The target is a bacterial [ribosomal protein bS18]-alanine N-acetyltransferase: MIIYREMVAFDLGAVQAMERAVYPDDAWSLAQFKEELAGVPRSRFYIVACEGQAIVGYAGIAITQDVADIHTLTVTPKYRRRGIGKELLRQIEGWAIEKGALSLMLEMRVENSEAEPLYEAAGYEAISERKHYYGTGVHAIIMKKMVHYEK

The starting binder is a nanobody of 125 residues: QVQLQESGGGLVQPGGSLRLSCAASGFTFSDIVMGWFRQAPGKEREFVAASSWSGGVTNYADSVKGRFTISTDNAKNTVYLQMNSLNSGDTAVYYCAAGAAWRRNWYNPESYLYWGQGTQVTVSS

In silico complex, binder last:
């Protein structure tokens, strides 16, 4: 059973270890995670996905005025394709929408074939690509979703 | 309109020190990373140092660790690069750059959206 809850400072050791494993060449440092959490709850929302005591995924989002940026959404490889990424996305989007976001944006590596279908199914569209953004031959896609409030 | 302007370059003897400044203006959002890059003649632009705008997160190239210090003065909208123990390998044009702090790849020039014009540092030996 996967439990989703807010990320706290006690989680950061395990989160950073997973970050280094998933992003070996460009992982956030512990200090970068601390800076992200410093904006919680005013301008940021960070959550972890857990199986028992093990963190298996995490995500974070920030809002500036009416634009939200997904700063990270990460699931450990052996837990992928189990709906964890979808649920992480749903929760951070929900927070941003409640805070008044009119649009949601993200950036990802082009070679990340598992994440692109996730965002497309959630209504995001690619709006630009940056060549060699993560290194030679490693490109980025910028995706955007407009928020449509009912009523 | 983001604008970045470097200053403080010049000629210095080996073992000497310089402080570079980068005046920044026109930002309309938070979550900024400021970076210093350098380019010697005939070489590719290389990462030197980066700092979050708050100053709470810094990264350095291995070749400059312990000798260079990046810092920020948010009241003056300025980022600094203190360069100590300079050697001939530090001779280059130094560029200030700005981008989104939440991006993982602060050492890649493509992560930065805005660039200054550059300032020359020459270590004579």
């Amino acid at each position: 059973m996967i439990i989703y809850r807010e990320m706290v400072a006690f989680d950061l050791g395990a989160v950073q270890a997973m970050e280094r494993a998933v992003y070996p060449d460009d992982a956030w440092s512990l200090a970068q995670f601390k800076e992200e959490l410093a904006g919680v709850p005013r301008s940021r929302f960070y959550i972890v996905a857990c199986e028992g005591q093990a963190i298996v995924g995490y995500a974070g989002i920030a809002i500036t005025q009416d634009v939200a940026d997904i700063h990270t959404l990460t699931v450990t490889p052996k837990y992928r394709r189990r709906g964890i990424g979808k649920e992480l996305l749903r929760q951070i989007e929900g927070w941003a929408i409640e805070k008044g976001a009119l649009s949601l944006m993200l950036e990802m590596r082009v070679e990340n074939s598992e994440a692109e279908p996730l965002y497309e199914a959630a209504g995001y569209e690619a709006i630009s690509e940056r060549k060699h953004y993560y290194g030679t031959g490693v490109h980025a896609i910028i995706m955007k979703k407009m928020v449509h409030y009912e009523k | 309109q983001v604008q970045l302007q470097e200053s403080g370059g010049g000629l210095v003897q080996p073992g000497g020190s310089l402080r570079l400044s980068c005046a920044a203006s026109g930002f309309t959002f938070s979550d900024i990373v400021m970076g210093w890059f350098r380019q010697a003649p005939g070489k590719e632009r290389e990462f030197v140092a980066a700092s979050s705008w708050s100053g709470g997160v810094t990264n350095y190239a291995d070749s400059v660790k312990g000798r260079f210090t990046i810092s920020t003065d948010n009241a003056k909208n300025t980022v600094y690069l203190q360069m100590n123990s300079l050697n001939s390998g530090d001779t280059a044009v130094y560029y200030c750059a700005a981008g989104a702090a939440w991006r993982r790849n602060w050492y890649n020039p493509e992560s930065y959206l805005y660039w200054g014009q550059g300032t020359q540092v020459t270590v004579s030996s």

Residues are numbered sequentially along each chain, with no antibody numbering scheme. The nanobody's third binding loop, CDR3, covers most of the site, meeting the target's acidic Glu19, Asp26, Asp69 and Glu107 and the rings of Tyr23, Trp28, His71 and Tyr133. CDR2 lies against a target helix bearing Ala31, Gln32 and Glu35, while CDR1 reaches target Arg44. All structures here are computed, and every verdict on binding is a prediction drawn from them, not a measurement. Each mutant is made from the running best, initially the starting design.

The first mutant is S30E/S52R. Binder Ser30 in CDR1 has no stable contact, while Ser52 in CDR2 hydrogen-bonds to target Glu35. The variant's predicted grip is looser than before. No reliable bound arrangement emerges, so its contacts cannot be assigned. Arginine could in principle pair with glutamate, but it may be too long for a place where serine already reaches.

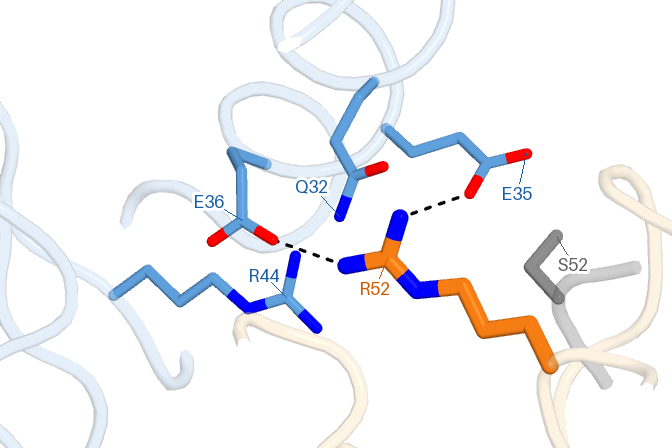
S52R beside target Gln32, Glu35, Glu36 and Arg44, with the old side chain gray, the new one orange and the target's residues blue. Dashes in these pictures mark polar contacts in a single prediction; only those that persist from model to model count as bonds in the text.

R104K/E110R alters CDR3. Binder Arg104 forms a salt bridge with target Glu19, hydrogen-bonds to Thr72 and lies against Tyr23, Asp26 and Trp28; binder Glu110 rests on target His132 and Tyr133. Predicted binding worsens, and the nanobody's placement becomes uncertain. Lysine keeps the charge but lacks the flat guanidinium group that lets arginine stack and hydrogen-bond at once. That may matter here, although the charge reversal at 110 could also be responsible.

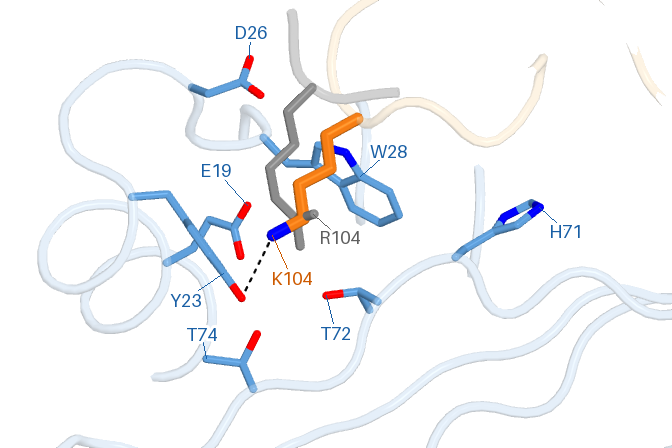
R104K among target Glu19, Tyr23, Asp26, Trp28 and Thr72.

W102K/R104N replaces the same arginine together with binder Trp102, whose ring lies against target Asp69, His71 and Glu107 and whose backbone hydrogen-bonds to Trp28. With this pair in place, the binder is predicted to underperform the running best. The model settles on no dependable complex. Lysine would seem to suit the nearby acids, but charge probably cannot make up for losing both a broad ring and arginine's reach.

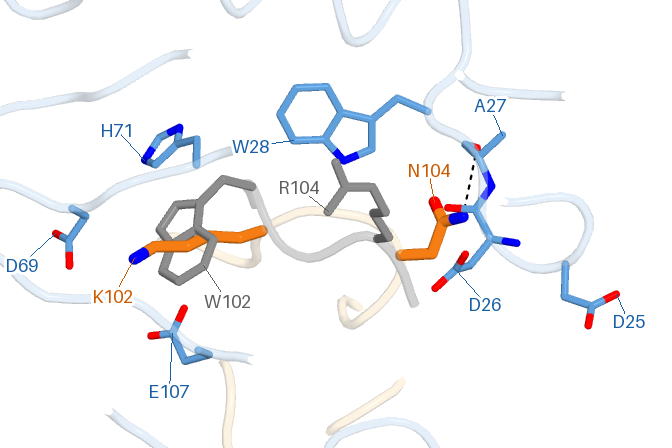
W102K/R104N near target Asp26, Trp28, Asp69, His71 and Glu107.

R104K/N105E combines lysine in place of Arg104 with a change at binder Asn105, which hydrogen-bonds to the backbone of target Tyr133. Should it be adopted, the target is expected to be held more weakly. The new contacts are unresolved. Both mutants containing R104K have lost ground, which casts suspicion on lysine without isolating it: glutamate also lacks asparagine's side-chain hydrogen-bond donor.

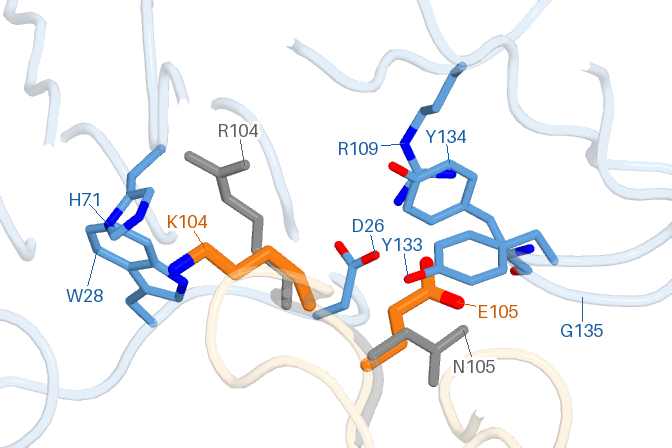
R104K/N105E superimposed on the earlier design's pose, with target Asp26, Trp28, Arg109 and Tyr133.

W102E/R103Y changes Trp102 and its neighbor Arg103, which forms a salt bridge with target Glu107 and a hydrogen bond with Tyr133, lying against both. The computed effect is strongly unfavorable for binding, and no trustworthy structure results. A plausible cause is electrostatic, since the pair adds an acid near target Asp69 and Glu107 while removing a compensating positive charge.

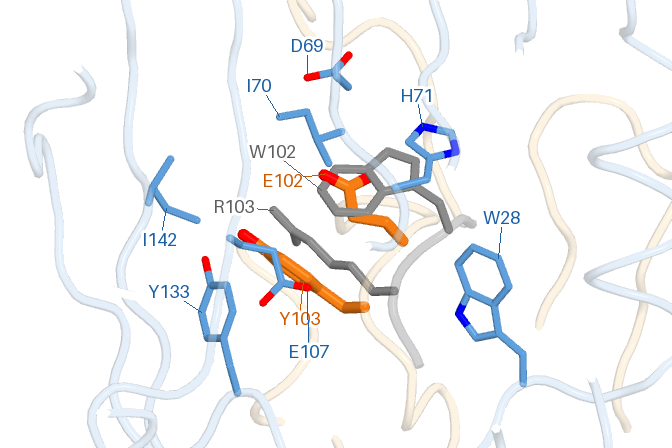
W102E/R103Y with target Trp28, Asp69, His71, Glu107 and Tyr133.

S54Q/R104I replaces binder Ser54, a CDR2 hydrogen-bond partner of target Glu35, and Arg104, the partner of target Glu19. With these substitutions, the binder is expected to bind less tightly. Its position is poorly defined. Isoleucine can reproduce none of arginine's polar side-chain contacts, a likely cost, though the longer glutamine may contribute.

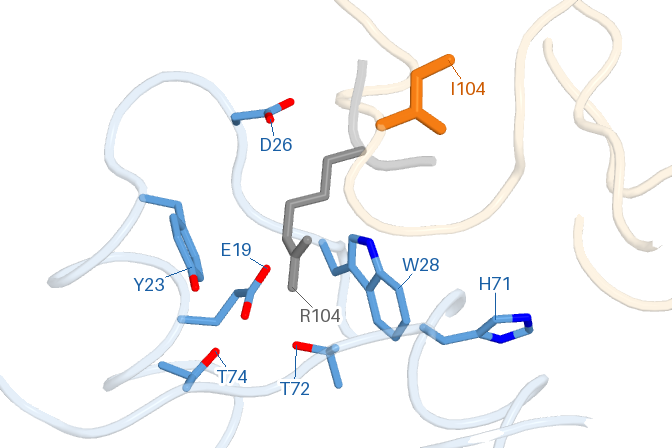
R104I among target Glu19, Tyr23, Asp26, Trp28 and Thr72.

R103E/W106N exchanges the binder arginine paired with target Glu107, along with CDR3's Trp106, which rests on target Gln32. This variant's modelled grip is looser than the starting design's, with no clear binding geometry. Glutamate may repel Glu107, and asparagine offers less surface than tryptophan; the two effects cannot be separated.

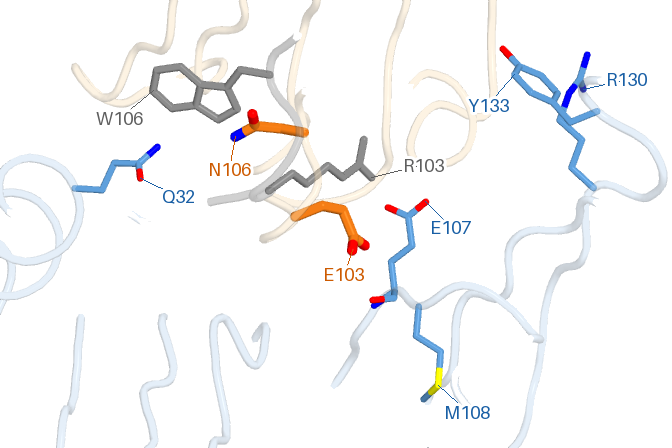
R103E/W106N near target Gln32, Glu107, Arg130 and Tyr133.

D31S/W102Y changes binder Asp31, which forms a salt bridge with target Arg44, and the Trp102 ring over target Asp69, His71 and Glu107. Predicted binding holds about level, and the starting design remains the running best. Ser31 only grazes target Glu36 and Arg44, while Tyr102 keeps the backbone bond to Trp28 and lies against Trp28 and His71. The nanobody shifts, so that its Gly56 loses a backbone bond to target Glu35 and its Arg103 leaves Tyr133. Unless opposing effects cancel, position 102 accepts another aromatic ring and the Asp31 salt bridge is dispensable.

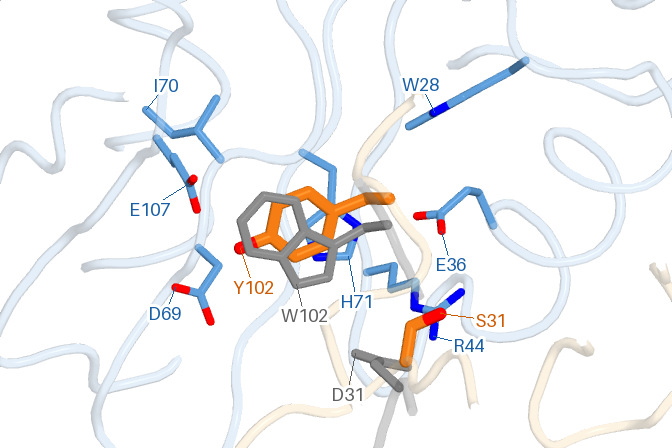
D31S/W102Y with target Trp28, Glu36, Arg44, Asp69 and His71.

S52N/V57P lies within CDR2, where Ser52 bonds to target Glu35 and Val57 sits against Ala31, Gln32 and Glu35. With both substitutions in place, the binder falls behind the running best in the prediction and cannot be placed with confidence. Proline may distort the loop, or asparagine may fit poorly against the helix.

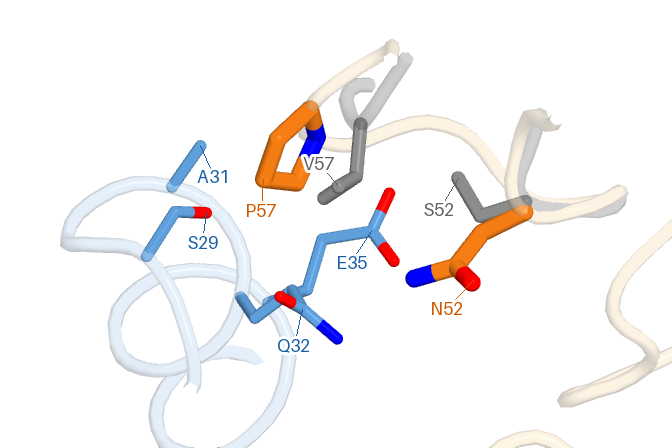
S52N/V57P superimposed on the earlier design's pose, beside target Ser29, Ala31, Gln32 and Glu35.

D31A/L113W replaces the binder's partner for target Arg44 and also Leu113, a CDR3 residue that just brushes target Arg130. Should the pair be adopted, the target is predicted to be held much more tightly, and this mutant becomes the running best. Ala31 makes only slight contact with target Arg44 and His71, but Trp113 lies against Arg130. Binder Arg45, in the framework, gains packing and a hydrogen bond with target Tyr133 and a backbone bond to Tyr134, while binder Arg103 leaves Tyr133. An indole ring suits an arginine neighbor and plausibly explains the gain, though neither substitution is tested alone.

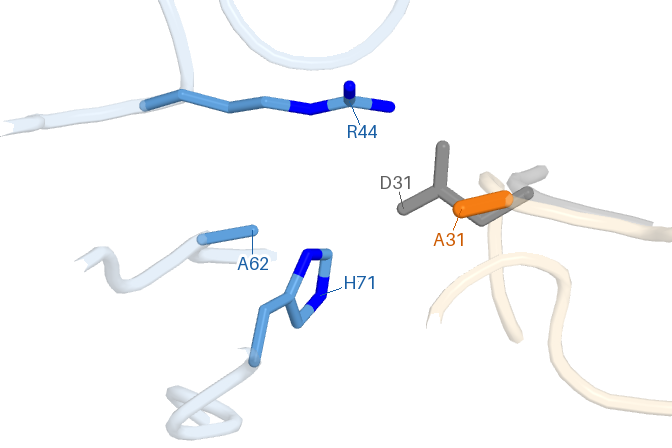
D31A near target Arg44, Ala62 and His71.

On this new background, S30W/A101S changes binder Ser30, now lightly touching target Thr64, and CDR3's Ala101, which skims target Gln32. The predicted effect on binding is very unfavorable. No convincing complex forms in the model, and the slight original contacts do not explain so large a loss. There may simply be too little room for tryptophan.

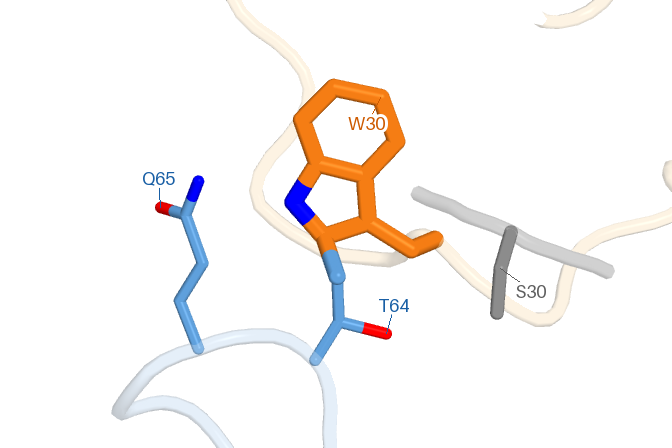
S30W beside target Thr64 and Gln65.

S30W/S111T pairs the same CDR1 substitution with one at binder Ser111, a CDR3 residue with no persistent contact. With these, the binder is expected to bind far less tightly, and its placement is again unreliable. Two large losses sharing S30W, each with a mild second substitution, suggest that bulk at position 30 is the problem.

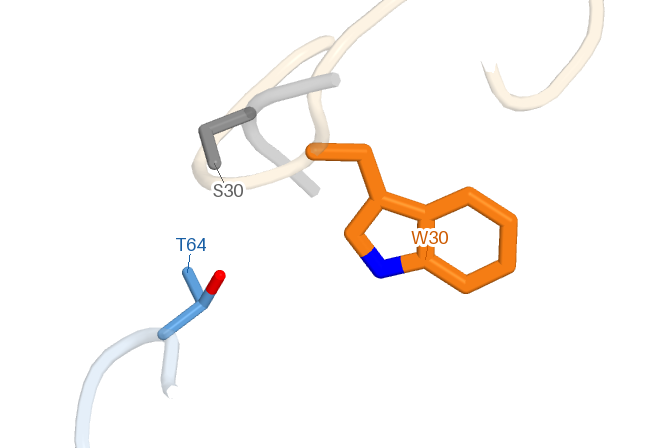
S30W superimposed on the earlier design's pose, next to target Thr64.

S54K/W113F changes the binder's Ser54, bonded to target Glu35, and its Trp113, resting on target Arg130. The variant's computed grip is looser than that of the running best. Lys54 scarcely reaches Glu35 despite its opposite charge, while Phe113 still lies on Arg130. Binder Arg45 loses its packing on target Tyr133 and its backbone bond to Tyr134, although a close approach of like charges, binder Arg103 and target Arg109, also disappears. Either the missing serine bond or the smaller ring could account for the decline.

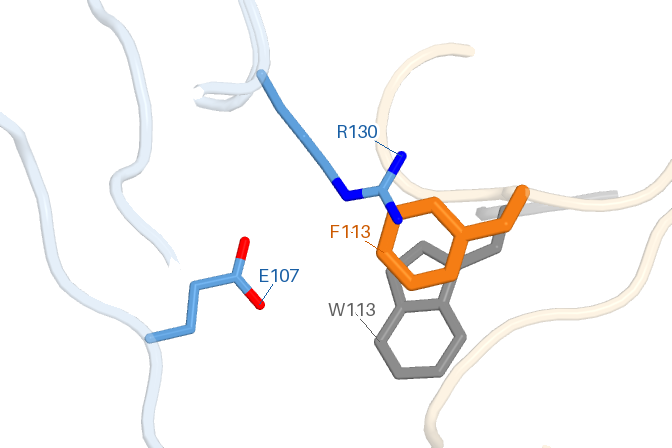
W113F with target Glu107 and Arg130.

R104Y/W113I replaces binder Arg104, still engaged with target Glu19, Tyr23, Asp26, Trp28 and Thr72, and the tryptophan on target Arg130. Modelled binding worsens sharply, leaving no dependable contacts to inspect. Tyrosine is flat but uncharged, and isoleucine is hydrophobic but has no ring, so each probably supplies only part of what its position needs.

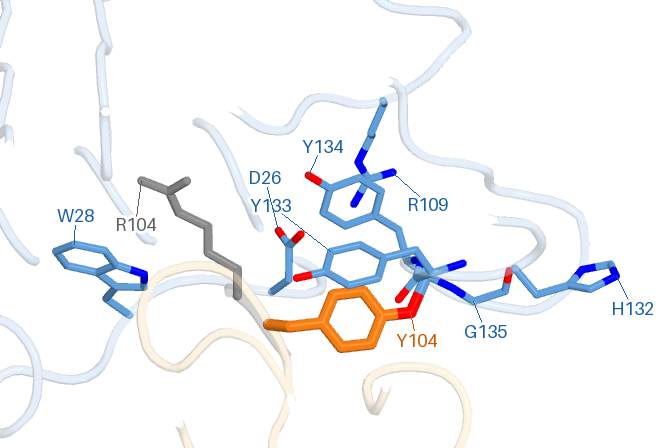
R104Y with target Asp26, Trp28, Arg109, His132 and Tyr133.

S52T/A100K alters binder Ser52, bonded to target Glu35, and Ala100, a CDR3 residue without a stable contact. With this pair in place, the binder is predicted to outperform the running best, and both substitutions are carried forward. Thr52 rests against Glu35 in place of the hydrogen bond, and Lys100 lies along target Glu107 and forms a salt bridge with it. Binder Ser30 gains hydrogen bonds to target Asp69 and His71. Binder Arg103 bonds to the backbone of target Tyr133, while binder Arg45 leaves that loop. The new charge pair is an attractive explanation, but threonine and the rearrangement may share the credit.

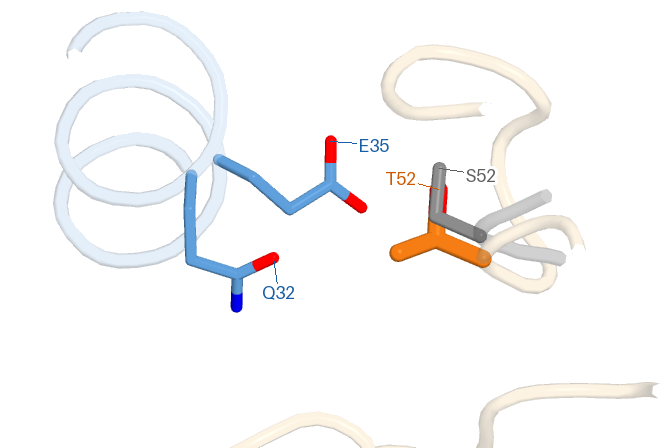
S52T beside target Gln32 and Glu35.

F29I/N108G changes CDR1's Phe29, which grazes target Thr64, and CDR3's Asn108, which hydrogen-bonds to the backbone of target His132 and Tyr133. Should it be adopted, the target is expected to be held more weakly. Ile29 only brushes Thr64 and Asp69, Gly108 makes no lasting contact, and binder Ser30 loses its new bonds. Binder Val57 gains contact with target Gln32, and binder Ser111 trades packing on Tyr133 for a bond to its backbone. These gains apparently fail to offset the hydrogen bonds lost from both loops.

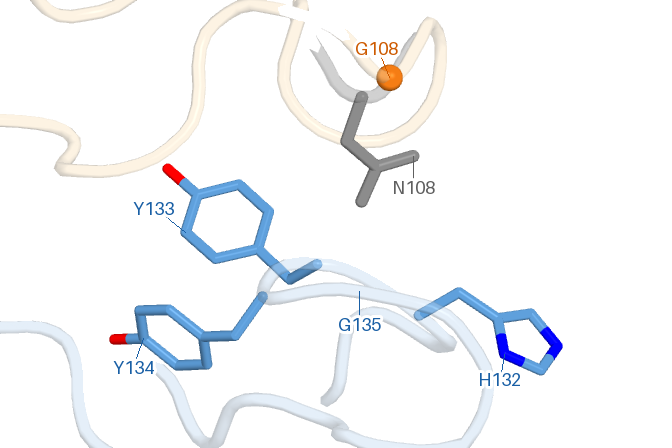
N108G alongside target His132, Tyr133, Tyr134 and Gly135.

G56N/R103L replaces CDR2's Gly56, in slight contact with target Ala31 and Glu35, and binder Arg103, which now lies on target Tyr133 and Tyr134 and bonds to the Tyr133 backbone. The predicted effect is favorable for binding, making this the running best. Asn56 hardly touches Glu35, Leu103 keeps the packing on both tyrosines, and binder Trp102 gains a hydrogen bond to target Glu107. With Lys100 now pairing with Glu107, position 103 may need only a hydrophobic surface, although a contribution from Asn56 cannot be excluded.

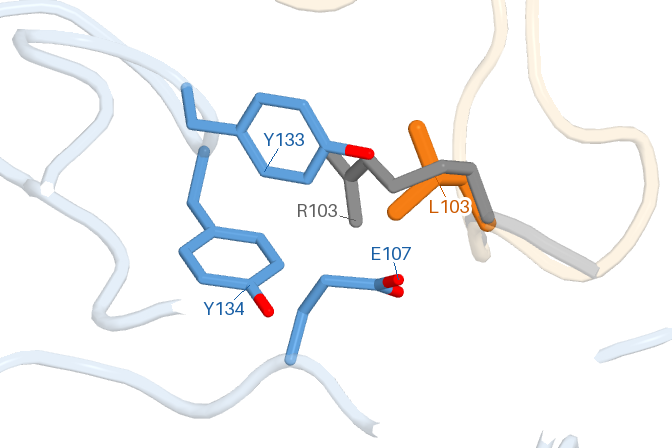
R103L with target Glu107, Tyr133 and Tyr134.

The best design overall carries D31A/S52T/G56N/A100K/R103L/L113W. Its interface is modelled with confidence, and it is predicted to bind far better than the starting design.

Its sequence is: QVQLQESGGGLVQPGGSLRLSCAASGFTFSAIVMGWFRQAPGKEREFVAASTWSGNVTNYADSVKGRFTISTDNAKNTVYLQMNSLNSGDTAVYYCAAGKAWLRNWYNPESYWYWGQGTQVTVSS

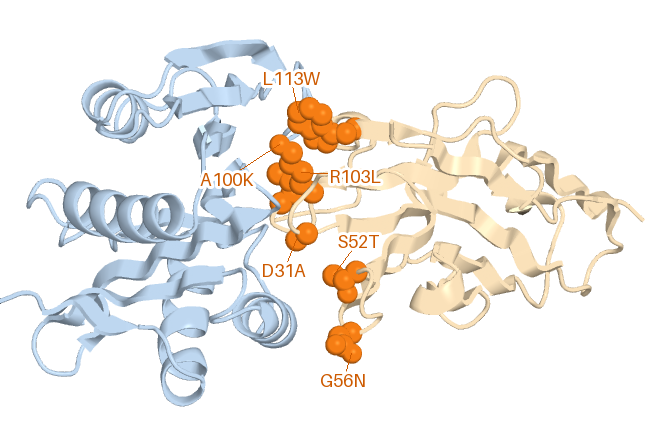
The whole final complex, with the target pale blue, the binder pale orange and the side chains that differ from the start as orange spheres.

For this target, the predictions favor an interface carried by CDR3. Binder position 104 appears to need arginine, whose charge and flat end suit target Glu19, Thr72 and the neighboring rings; every mutant replacing it fares worse, though always with a second substitution. Position 102 favors an aromatic ring against target Trp28 and His71, and position 113 favors tryptophan, which in the final complex lies against target Arg130, Tyr133 and Ile142 and hydrogen-bonds to Tyr133. A positive partner for target Glu107 also seems useful. With lysine at 100 providing it, leucine serves at 103 against the target's tyrosines, while binder Asn108 holds the backbone of that loop.

Around this core, the predictions favor small hydroxyl side chains: serine at 30 for target Asp69 and His71, and serine or threonine at 52 with serine at 54 for target Glu35. The salt bridge from binder position 31 appears expendable. The changes to avoid, judging from paired substitutions, are bulk at 30, long basic side chains at 52 or 54, proline at 57, glycine at 108, and acids at 102 or 103, where the target presents acids of its own.